The target is a type II secretion system protein from the Bacteroidota/Chlorobiota group: MSQTLMAMLALAVVTTFAMNVQQKHMHVQRTTIQREIAEMAASSALEAMEIIRAREFDQAVVNGTATGSVADLALFSYEGSTDHFQTGRACKVFGTGTDVCDDVDDFHKMKTATRPFVMGSDTIFFHIDVEVFYVDDSFQRYNGRTFHKQVTVRVQDAWPDSSRSPFLLIPITLSRVVSYDF

The starting binder is a nanobody of 123 residues: DVQLVESGGGLVQPGGSLRLSCVASGFTVEDYFMGWVRQAPGKGLEWVSYILEDGTTGYADSVEGRFAISRDNAKNTLYLQMNRLKPEDTAVYYCAKEYDGDGWDSRSPFEIAGQGTQVTVSS

The predicted pose of the binder on its target:
């Protein structure tokens, strides 16, 4: 009777310990996978930012018509402008589509998918979206032209199966201010 | 104007084969990330296969080894060859194009513009 009770207690302890070790292993493996996914998303955001920052500040700089006045700069279409900034572009520098994107504001409202990332039995689709807008000297969004533009790159996972939760738990957002210096 | 027209679905016995077609207009399929998605009765969309601009393909685990995606650039057409079909493959199949414009649904890299084609696998 006492030996039987002790044997049952020992089995319960071993079983509980084995279950706890398995749960910890699964948790560590899961967090490692999530970190790798976030690192791939962050790398994609950095790459996109560097491509955009390598462009000229404005079309007026590309055309050689900038004279040092904000009046030479493009108007963003969100204020009734007819500039091409309202339309998402498939910029050729990202390896898809045919649009030439040679200044920073050409990337405004760009939305594109990354190459799928295969991780075991899962395939992860990311999309990138970009906003470009004028900012003032305090880096606040400015409804007018300035010599400062904020570029914001967001990377989110996108999944055709609408019944699944996103793999990327928190979207990656990267912002930089680019400025024109005469 | 983007148009995607799916065809080639039908009723087939388990173990049978079908070839789905997706004729595209308004864009060149070779220039875009393309794919197939499906929706089984009472379920959400499930991705099936993709083909990248450079010809690289990928498949969902449930169809790997049985399905083959391809394209014919001269006909601007995407194909899905489905072999060894199972009852679980019963769904409406949609051709999908990489989204490249305003109004993107925040959680999908694909645009589904067609009506789809019904595939039913039943004994």
């Amino acid at each position: 009777m006492s030996q039987t009770l002790m044997a049952m207690l020992a089995l319960a302890v071993v079983t509980t310990f084995a279950m706890n070790v398995q749960q910890k292993h699964m948790h560590v493996q899961r967090t490692t996978i999530q970190r790798e996914i976030a690192e791939m998303a962050a790398s994609s955001a950095l790459e996109a930012m560097e491509i955009i920052r390598a462009r000229e500040f404005d079309q007026a700089v590309v055309n050689g018509t900038a004279t040092g006045s904000v009046a030479d700069l493009a108007l963003f279409s969100y204020e009734g402008s007819t500039d091409h900034f309202q339309t998402g572009r498939a910029c050729k520098v990202f390896g898809t589509g045919t649009d030439v994107c040679d200044d920073v504001d050409d990337f405004h409202k760009m939305k594109t998918a990354t190459r799928p990332f295969v991780m075991g039995s899962d395939t992860i689709f990311f999309h990138i979206d970009v906003e470009v807008f004028y900012v003032d000297d305090s880096f606040q969004r400015y409804n007018g032209r300035t010599f400062h533009k904020q570029v914001t790159v967001r990377v989110q996972d996108a999944w055709p199966d609408s019944s699944r939760s996103p793999f990327l738990l928190i979207p990656i957002t990267l912002s930089r201010v680019v400025s024109y210096d005469f | 104007d983007v148009q995607l027209v799916e065809s080639g679905g039908g009723l087939v016995q388990p173990g049978g084969s079908l070839r789905l077609s997706c004729v595209a207009s308004g864009f060149t399929v070779e220039d875009y990330f393309m794919g197939w998605v499906r929706q089984a009765p009472g379920k959400g969309l499930e991705w099936v296969s993709y083909i990248l601009e450079d010809g690289t393909t990928g498949y969902a685990d449930s169809v790997e080894g049985r399905f083959a995606i391809s394209r014919d650039n001269a006909k601007n057409t995407l194909y899905l060859q489905m072999n060894r079909l199972k009852p679980e493959d019963t769904a409406v199949y949609y051709c999908a194009k990489e989204y490249d414009g305003d109004g993107w649904d925040s959680r999908s890299p694909f645009e589904i513009a067609g009506q789809g084609t019904q595939v039913t696998v039943s004994s």

The site spans strands carrying target K111, A113 and F125, with neighbouring loops carrying T96, R115, P116 and A158 to P160. At the outset, binder F33, W47, Y50, P109 and F110 gather around target F125, while binder L52 and D54 meet target R115. Residues are numbered sequentially along each chain, without an antibody numbering scheme. All structures and binding outcomes here are computed predictions, and none comes from an experiment. Each round alters the parent sequence, meaning the best design so far.

The first round combines D54->Q + D100->Q + D102->A. Binder D54 forms a salt bridge with target R115, D100 grazes target G88, A90 and K111, and D102 rests on target T87. The modelled interaction is essentially unchanged, and the parent sequence stays. Q54 hydrogen-bonds to target R115, Q100 meets target A90 and hydrogen-bonds to T96, and A102 only brushes target G88 and K109. Gains and losses may offset each other.

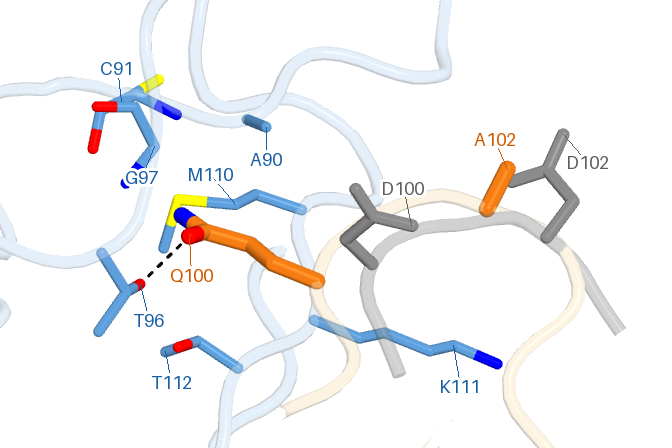
D100->Q and D102->A, with old side chains in gray, new ones in orange, and target residues including A90, T96 and K111 in blue. Only one of the repeated predictions is pictured each time, with dashes for its possible hydrogen bonds; the discussion ignores those that don't recur across predictions.

The second round tests T56->E + R107->K + P109->M. Binder T56 scarcely reaches target R115, R107 shares a backbone hydrogen bond with target W159, and P109 lies against target F125 and A158. This variant is predicted to bind better and becomes the parent sequence. E56 forms a salt bridge with target R115, and M109 extends its position's contacts to target A113 and W159, although K107 loses the backbone bond. Charge pairing and wider nonpolar coverage are both plausible causes, but the round cannot separate them.

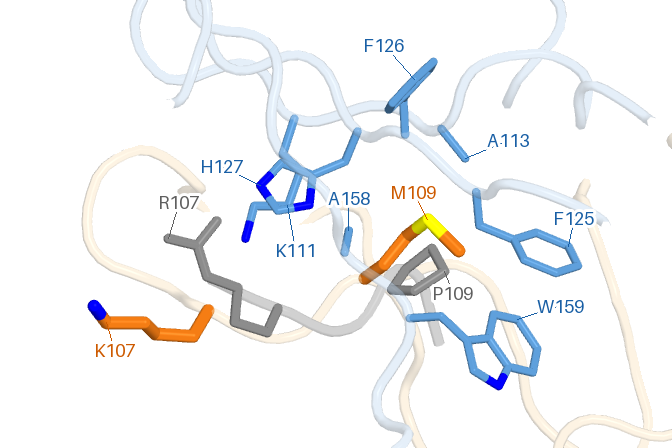
P109->M and R107->K beside target K111, A113, F125, H127, A158 and W159.

In the third round, Y50->L + E53->Q + E56->R replaces a tyrosine lying on target P116 and F125, a glutamate beside target G95, and the new partner of target R115. The modelled interaction gets far weaker, and the variant is discarded. No reliable binding pose emerges. An arginine facing target R115 could be repelled, and leucine offers less surface than tyrosine, though neither effect is isolated.

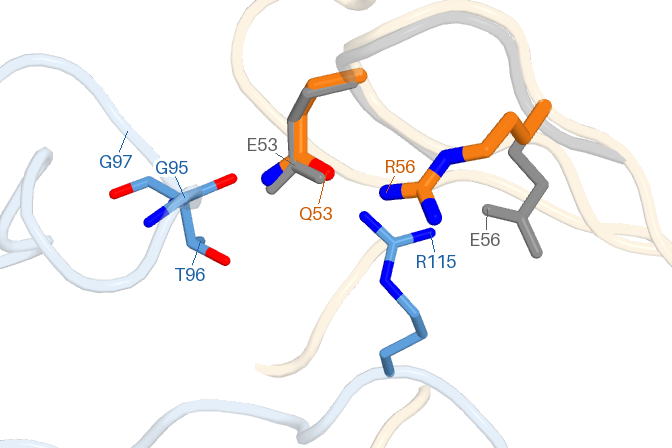
E53->Q and E56->R, laid onto the parent pose near target G95, T96 and R115.

The fourth round makes E56->R + G103->Y + K107->H. Binder E56 pairs with target R115, the G103 backbone hydrogen-bonds to target K111, and K107 lightly touches target K111, H127 and A158. Predicted binding is much worse, so the parent sequence stands. The binder cannot be placed with confidence. Charge reversal is again a suspect, as is a bulky ring where glycine may allow a close backbone approach.

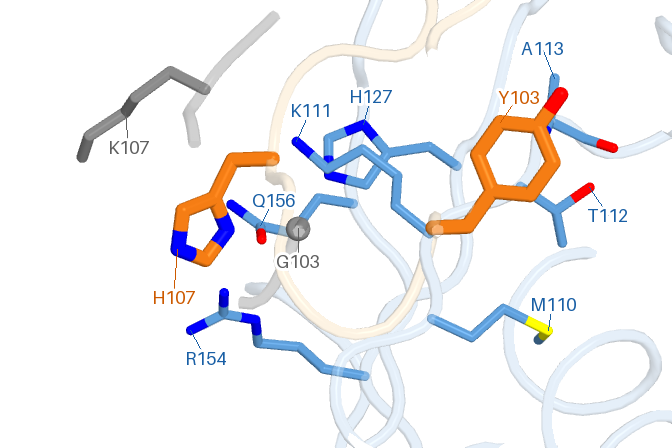
G103->Y and K107->H, superimposed on the parent pose beside target K111, A113 and H127.

Round five tries Y50->W + G103->Y + K107->H, joining the same loop substitutions near target K111 to a change in the ring that covers target P116 and F125. This design is predicted to bind far worse and is dropped. It too lacks a dependable pose. Since binder E56 is intact, this loss needs no charge reversal, but it cannot be assigned to any one substitution.

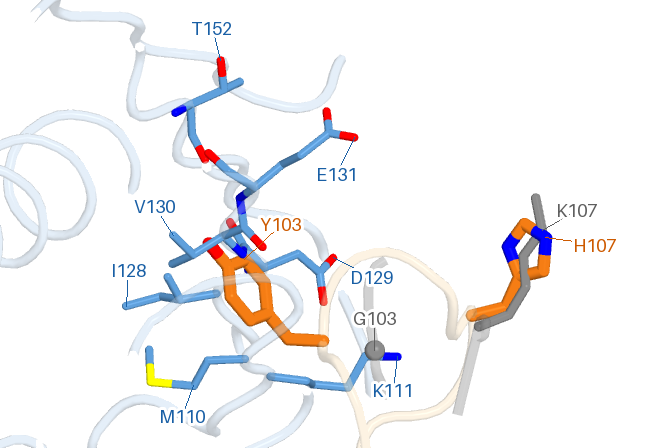
G103->Y and K107->H, laid onto the parent pose with target M110, K111, D129 and E131.

Round six makes a single substitution, E98->F. The glutamate hydrogen-bonds to target T96, T112 and the backbone of A113. The modelled interaction gets stronger, and F98 is carried forward. The new ring sits against target A113 and F125, while binder F33 leaves target P116 and F125 for G95 and T96, bonding to the latter through its backbone. The nonpolar patch apparently suits a phenyl ring better than a carboxylate, which is costly to remove from water even when it finds hydrogen bonds.

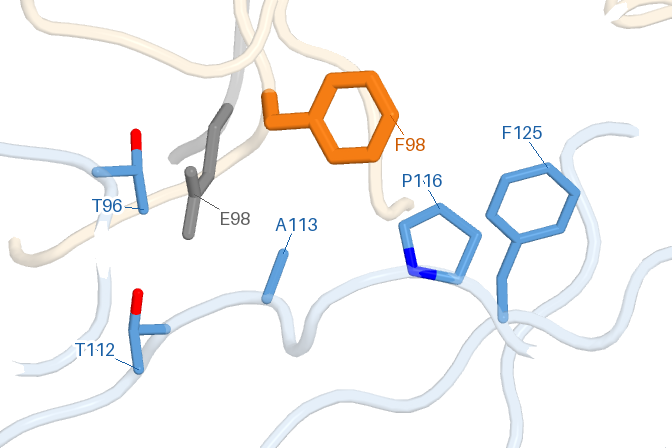
E98->F among target T96, T112, A113, P116 and F125.

Round seven examines Y50->W alone, at the tyrosine resting on target P116 and F125. The variant is predicted to bind worse, and Y50 is retained. Tryptophan keeps both partners and adds target T123, and binder V37 and D61 gain contacts elsewhere. These contacts do not explain the decline, and they show that touching more of the target need not improve a design.

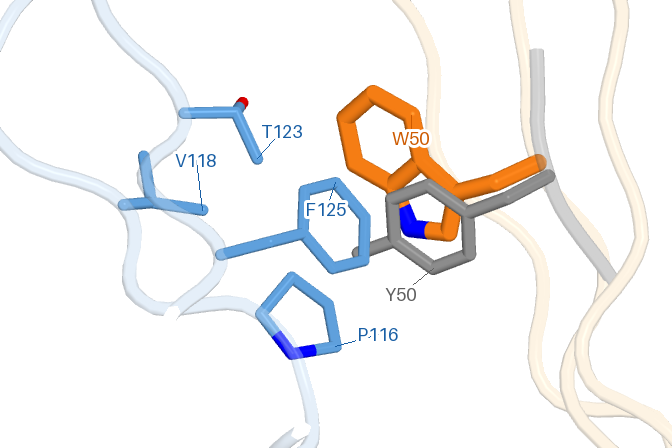
Y50->W with target P116, V118, T123 and F125.

Round eight introduces F33->M. The phenylalanine now contacts target G95, T96 and R115, with its backbone bonded to T96. Binding is predicted to weaken, and the substitution is not kept. Methionine settles on target P116 and F125 instead, and binder E53 trades its salt bridge with target R115 for a hydrogen bond to target T96. The rigid ring may organise this part of the interface in a way that a flexible chain cannot.

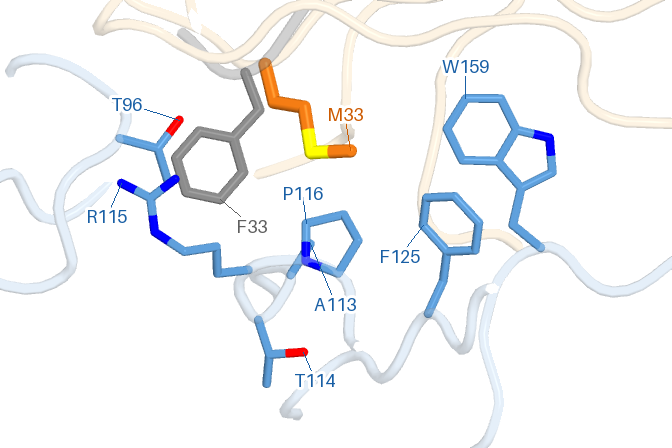
F33->M near target T96, R115, P116 and F125.

In round nine, M109->L alters a side chain that, in the current parent sequence, lies on target F125 and A158. The result is predicted to bind better, and L109 is adopted. Leucine keeps those contacts, reaches target P160 and forms a backbone hydrogen bond with target W159. Binder K107 also bonds to that backbone, and binder L45 to target S162. A shorter, branched side chain probably lets this target loop seat more closely against the nanobody.

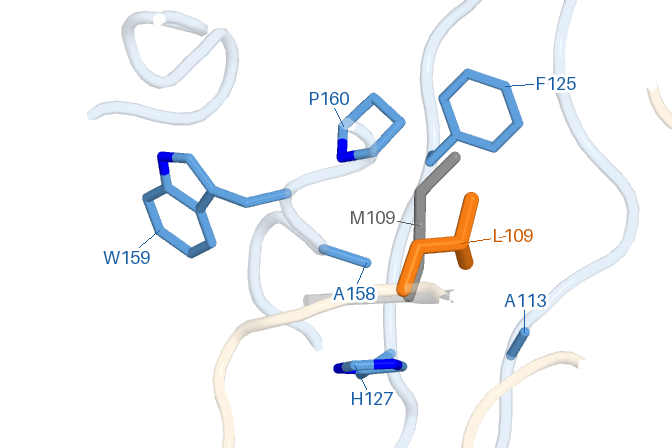
M109->L beside target F125, A158, W159 and P160.

Round ten applies L52->S to the leucine lying against target R115 and P116. The modelled interaction becomes much weaker, so leucine stays. No trustworthy pose is found for the variant. Because the substitution stands alone, the loss belongs to this position, presumably because small, polar serine cannot cover the proline ring and the aliphatic stem of the arginine.

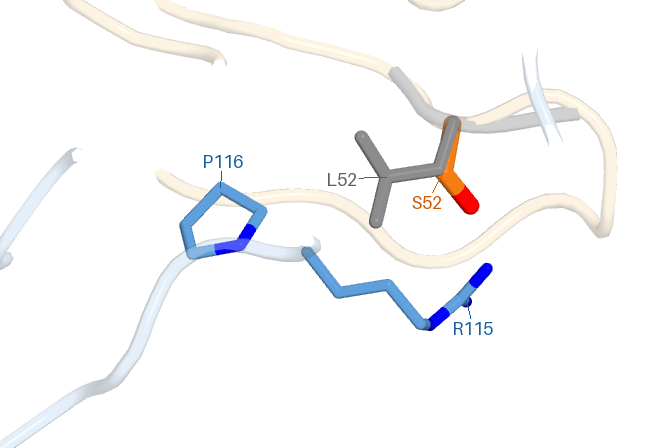
L52->S, overlaid on the parent pose next to target R115 and P116.

Round eleven combines Y32->R + F33->W + G101->S. Binder Y32 lies on target G97 and T98, F33 on target G95, T96 and R115, and G101 pairs backbone to backbone with target K111. Predicted binding falls sharply, and the parent sequence is unchanged. R32 only skims target T96 and T98, and S101 touches target G88 without the former backbone bond. W33 makes broad contact, adding target A113 and T114, but binder D31 loses its hold on target G97 and T98. Disrupted backbone pairing may contribute, though the responsible substitution is unknown.

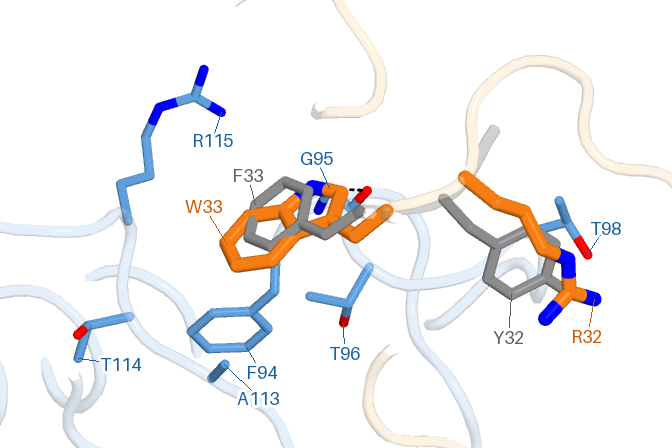
F33->W and Y32->R with target G95, T96, T98, A113 and R115.

Round twelve tests F33->L, replacing only the ring that sits between target G95, T96 and R115. The design is predicted to bind far worse and is set aside. Leucine retains just a faint contact with target T96, while binder Y32 loses target T98 and binder L45 loses its bonds to target S162. Together with the methionine result, this suggests that hydrophobicity alone is insufficient here and that the shape of the phenyl ring matters.

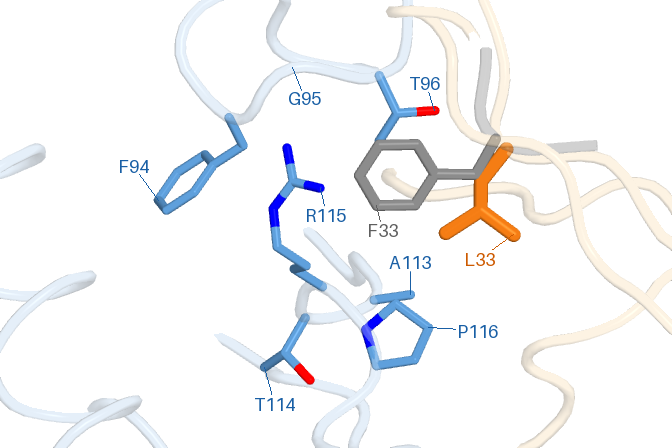
F33->L near target G95, T96, R115 and P116.

In round thirteen, E56->D shortens an acidic side chain paired with target R115. The modelled interaction holds about level, and E56 remains in the parent sequence. Aspartate forms the same salt bridge, so the position seems to tolerate either length when the charge is preserved.

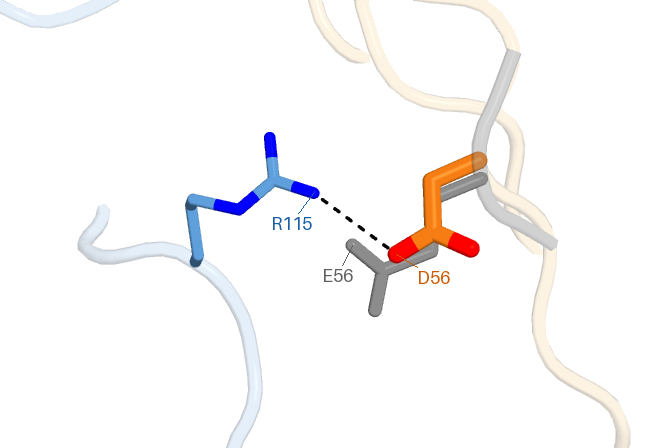
E56->D facing target R115.

Round fourteen makes Y99->W, where the tyrosine lies along target K111. The modelled interaction gets weaker, and the tyrosine is kept. Tryptophan leaves that lysine and hardly reaches target A113. Hydrogen bonds from binder S106 to target K111 and from binder L45 to target S162 also disappear. The larger ring may fit poorly beside the lysine and shift the surrounding loop.

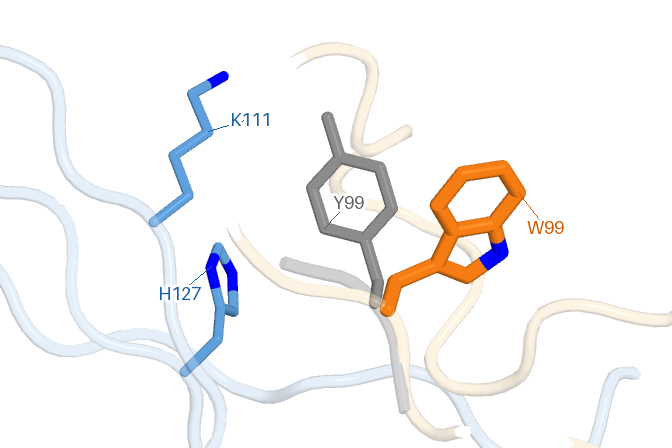
Y99->W with target K111 and H127.

Round fifteen introduces D100->G at an aspartate that rests on target A90. This variant is predicted to bind worse and is not carried forward. Glycine merely grazes target K111, and hydrogen bonds from binder D102 to target T87 and from binder L45 to target S162 are lost. Since glutamine is tolerated here within the first round's combination, having a side chain to steady the loop may matter more than its charge.

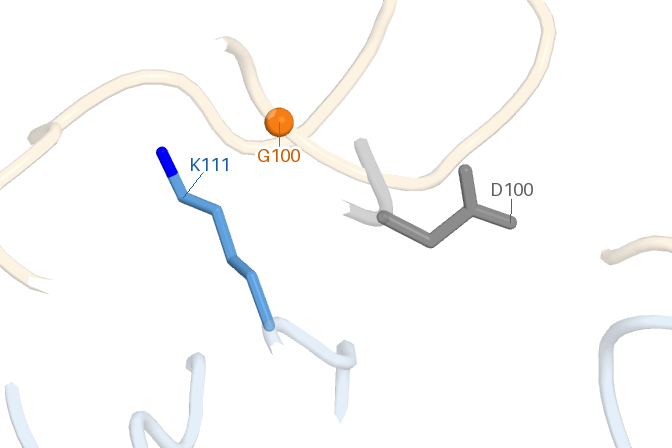
D100->G beside target K111, with the parent binder laid onto the new pose.

Round sixteen tests F33->N + D54->E + G103->Y. Binder F33 contacts target G95, T96 and R115, D54 forms a salt bridge with that arginine, and G103 now pairs with the backbone of target K109. The modelled interaction is far weaker, and the parent sequence is retained. The variant has no credible pose to inspect. Losing the phenyl ring is a likely contributor, given the single substitutions at position 33. Every variant containing G103->Y also fares badly, but that substitution is never tested alone.

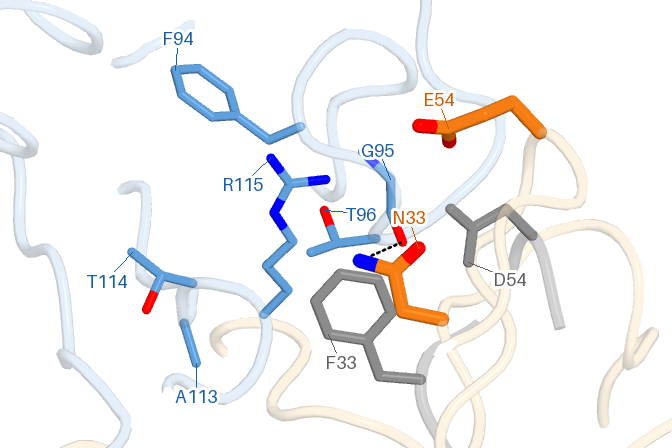
F33->N and D54->E, laid onto the parent pose near target G95, T96 and R115.

The best design is the one from round nine, which carries T56->E + E98->F + R107->K + P109->L relative to the start. It is predicted to bind far better than the starting nanobody, and its interface is modelled with confidence.

Its sequence is: DVQLVESGGGLVQPGGSLRLSCVASGFTVEDYFMGWVRQAPGKGLEWVSYILEDGETGYADSVEGRFAISRDNAKNTLYLQMNRLKPEDTAVYYCAKFYDGDGWDSKSLFEIAGQGTQVTVSS

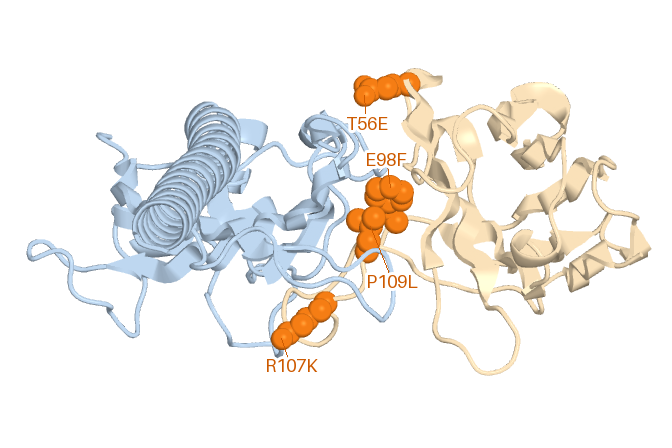
The whole final complex, with the target in pale blue, the binder in pale orange, and side chains that differ from the start as orange spheres.

Against this target, the predictions favor a nonpolar centre over target A113, P116, F125 and P160, supplied by binder W47, Y50, L52, F98, L109 and F110. Single substitutions support phenylalanine over glutamate at 98, leucine over methionine at 109, and leucine over serine at 52. Binder position 33 does best with phenylalanine, placed against target G95, T96 and R115. That arginine is met by acidic side chains at binder positions 53, 54 and 56, with either acid serving at 56. Around the centre, backbone hydrogen bonds join binder G101 and G103 to target K111 and K109, and binder K107 and L109 to target W159.

The predictions disfavor tryptophan in place of binder Y50 or Y99, methionine or leucine at 33, serine at 52, and glycine at 100. A positive charge at 56 and a bulky residue at 103 also seem best avoided, although that evidence comes only from combined substitutions.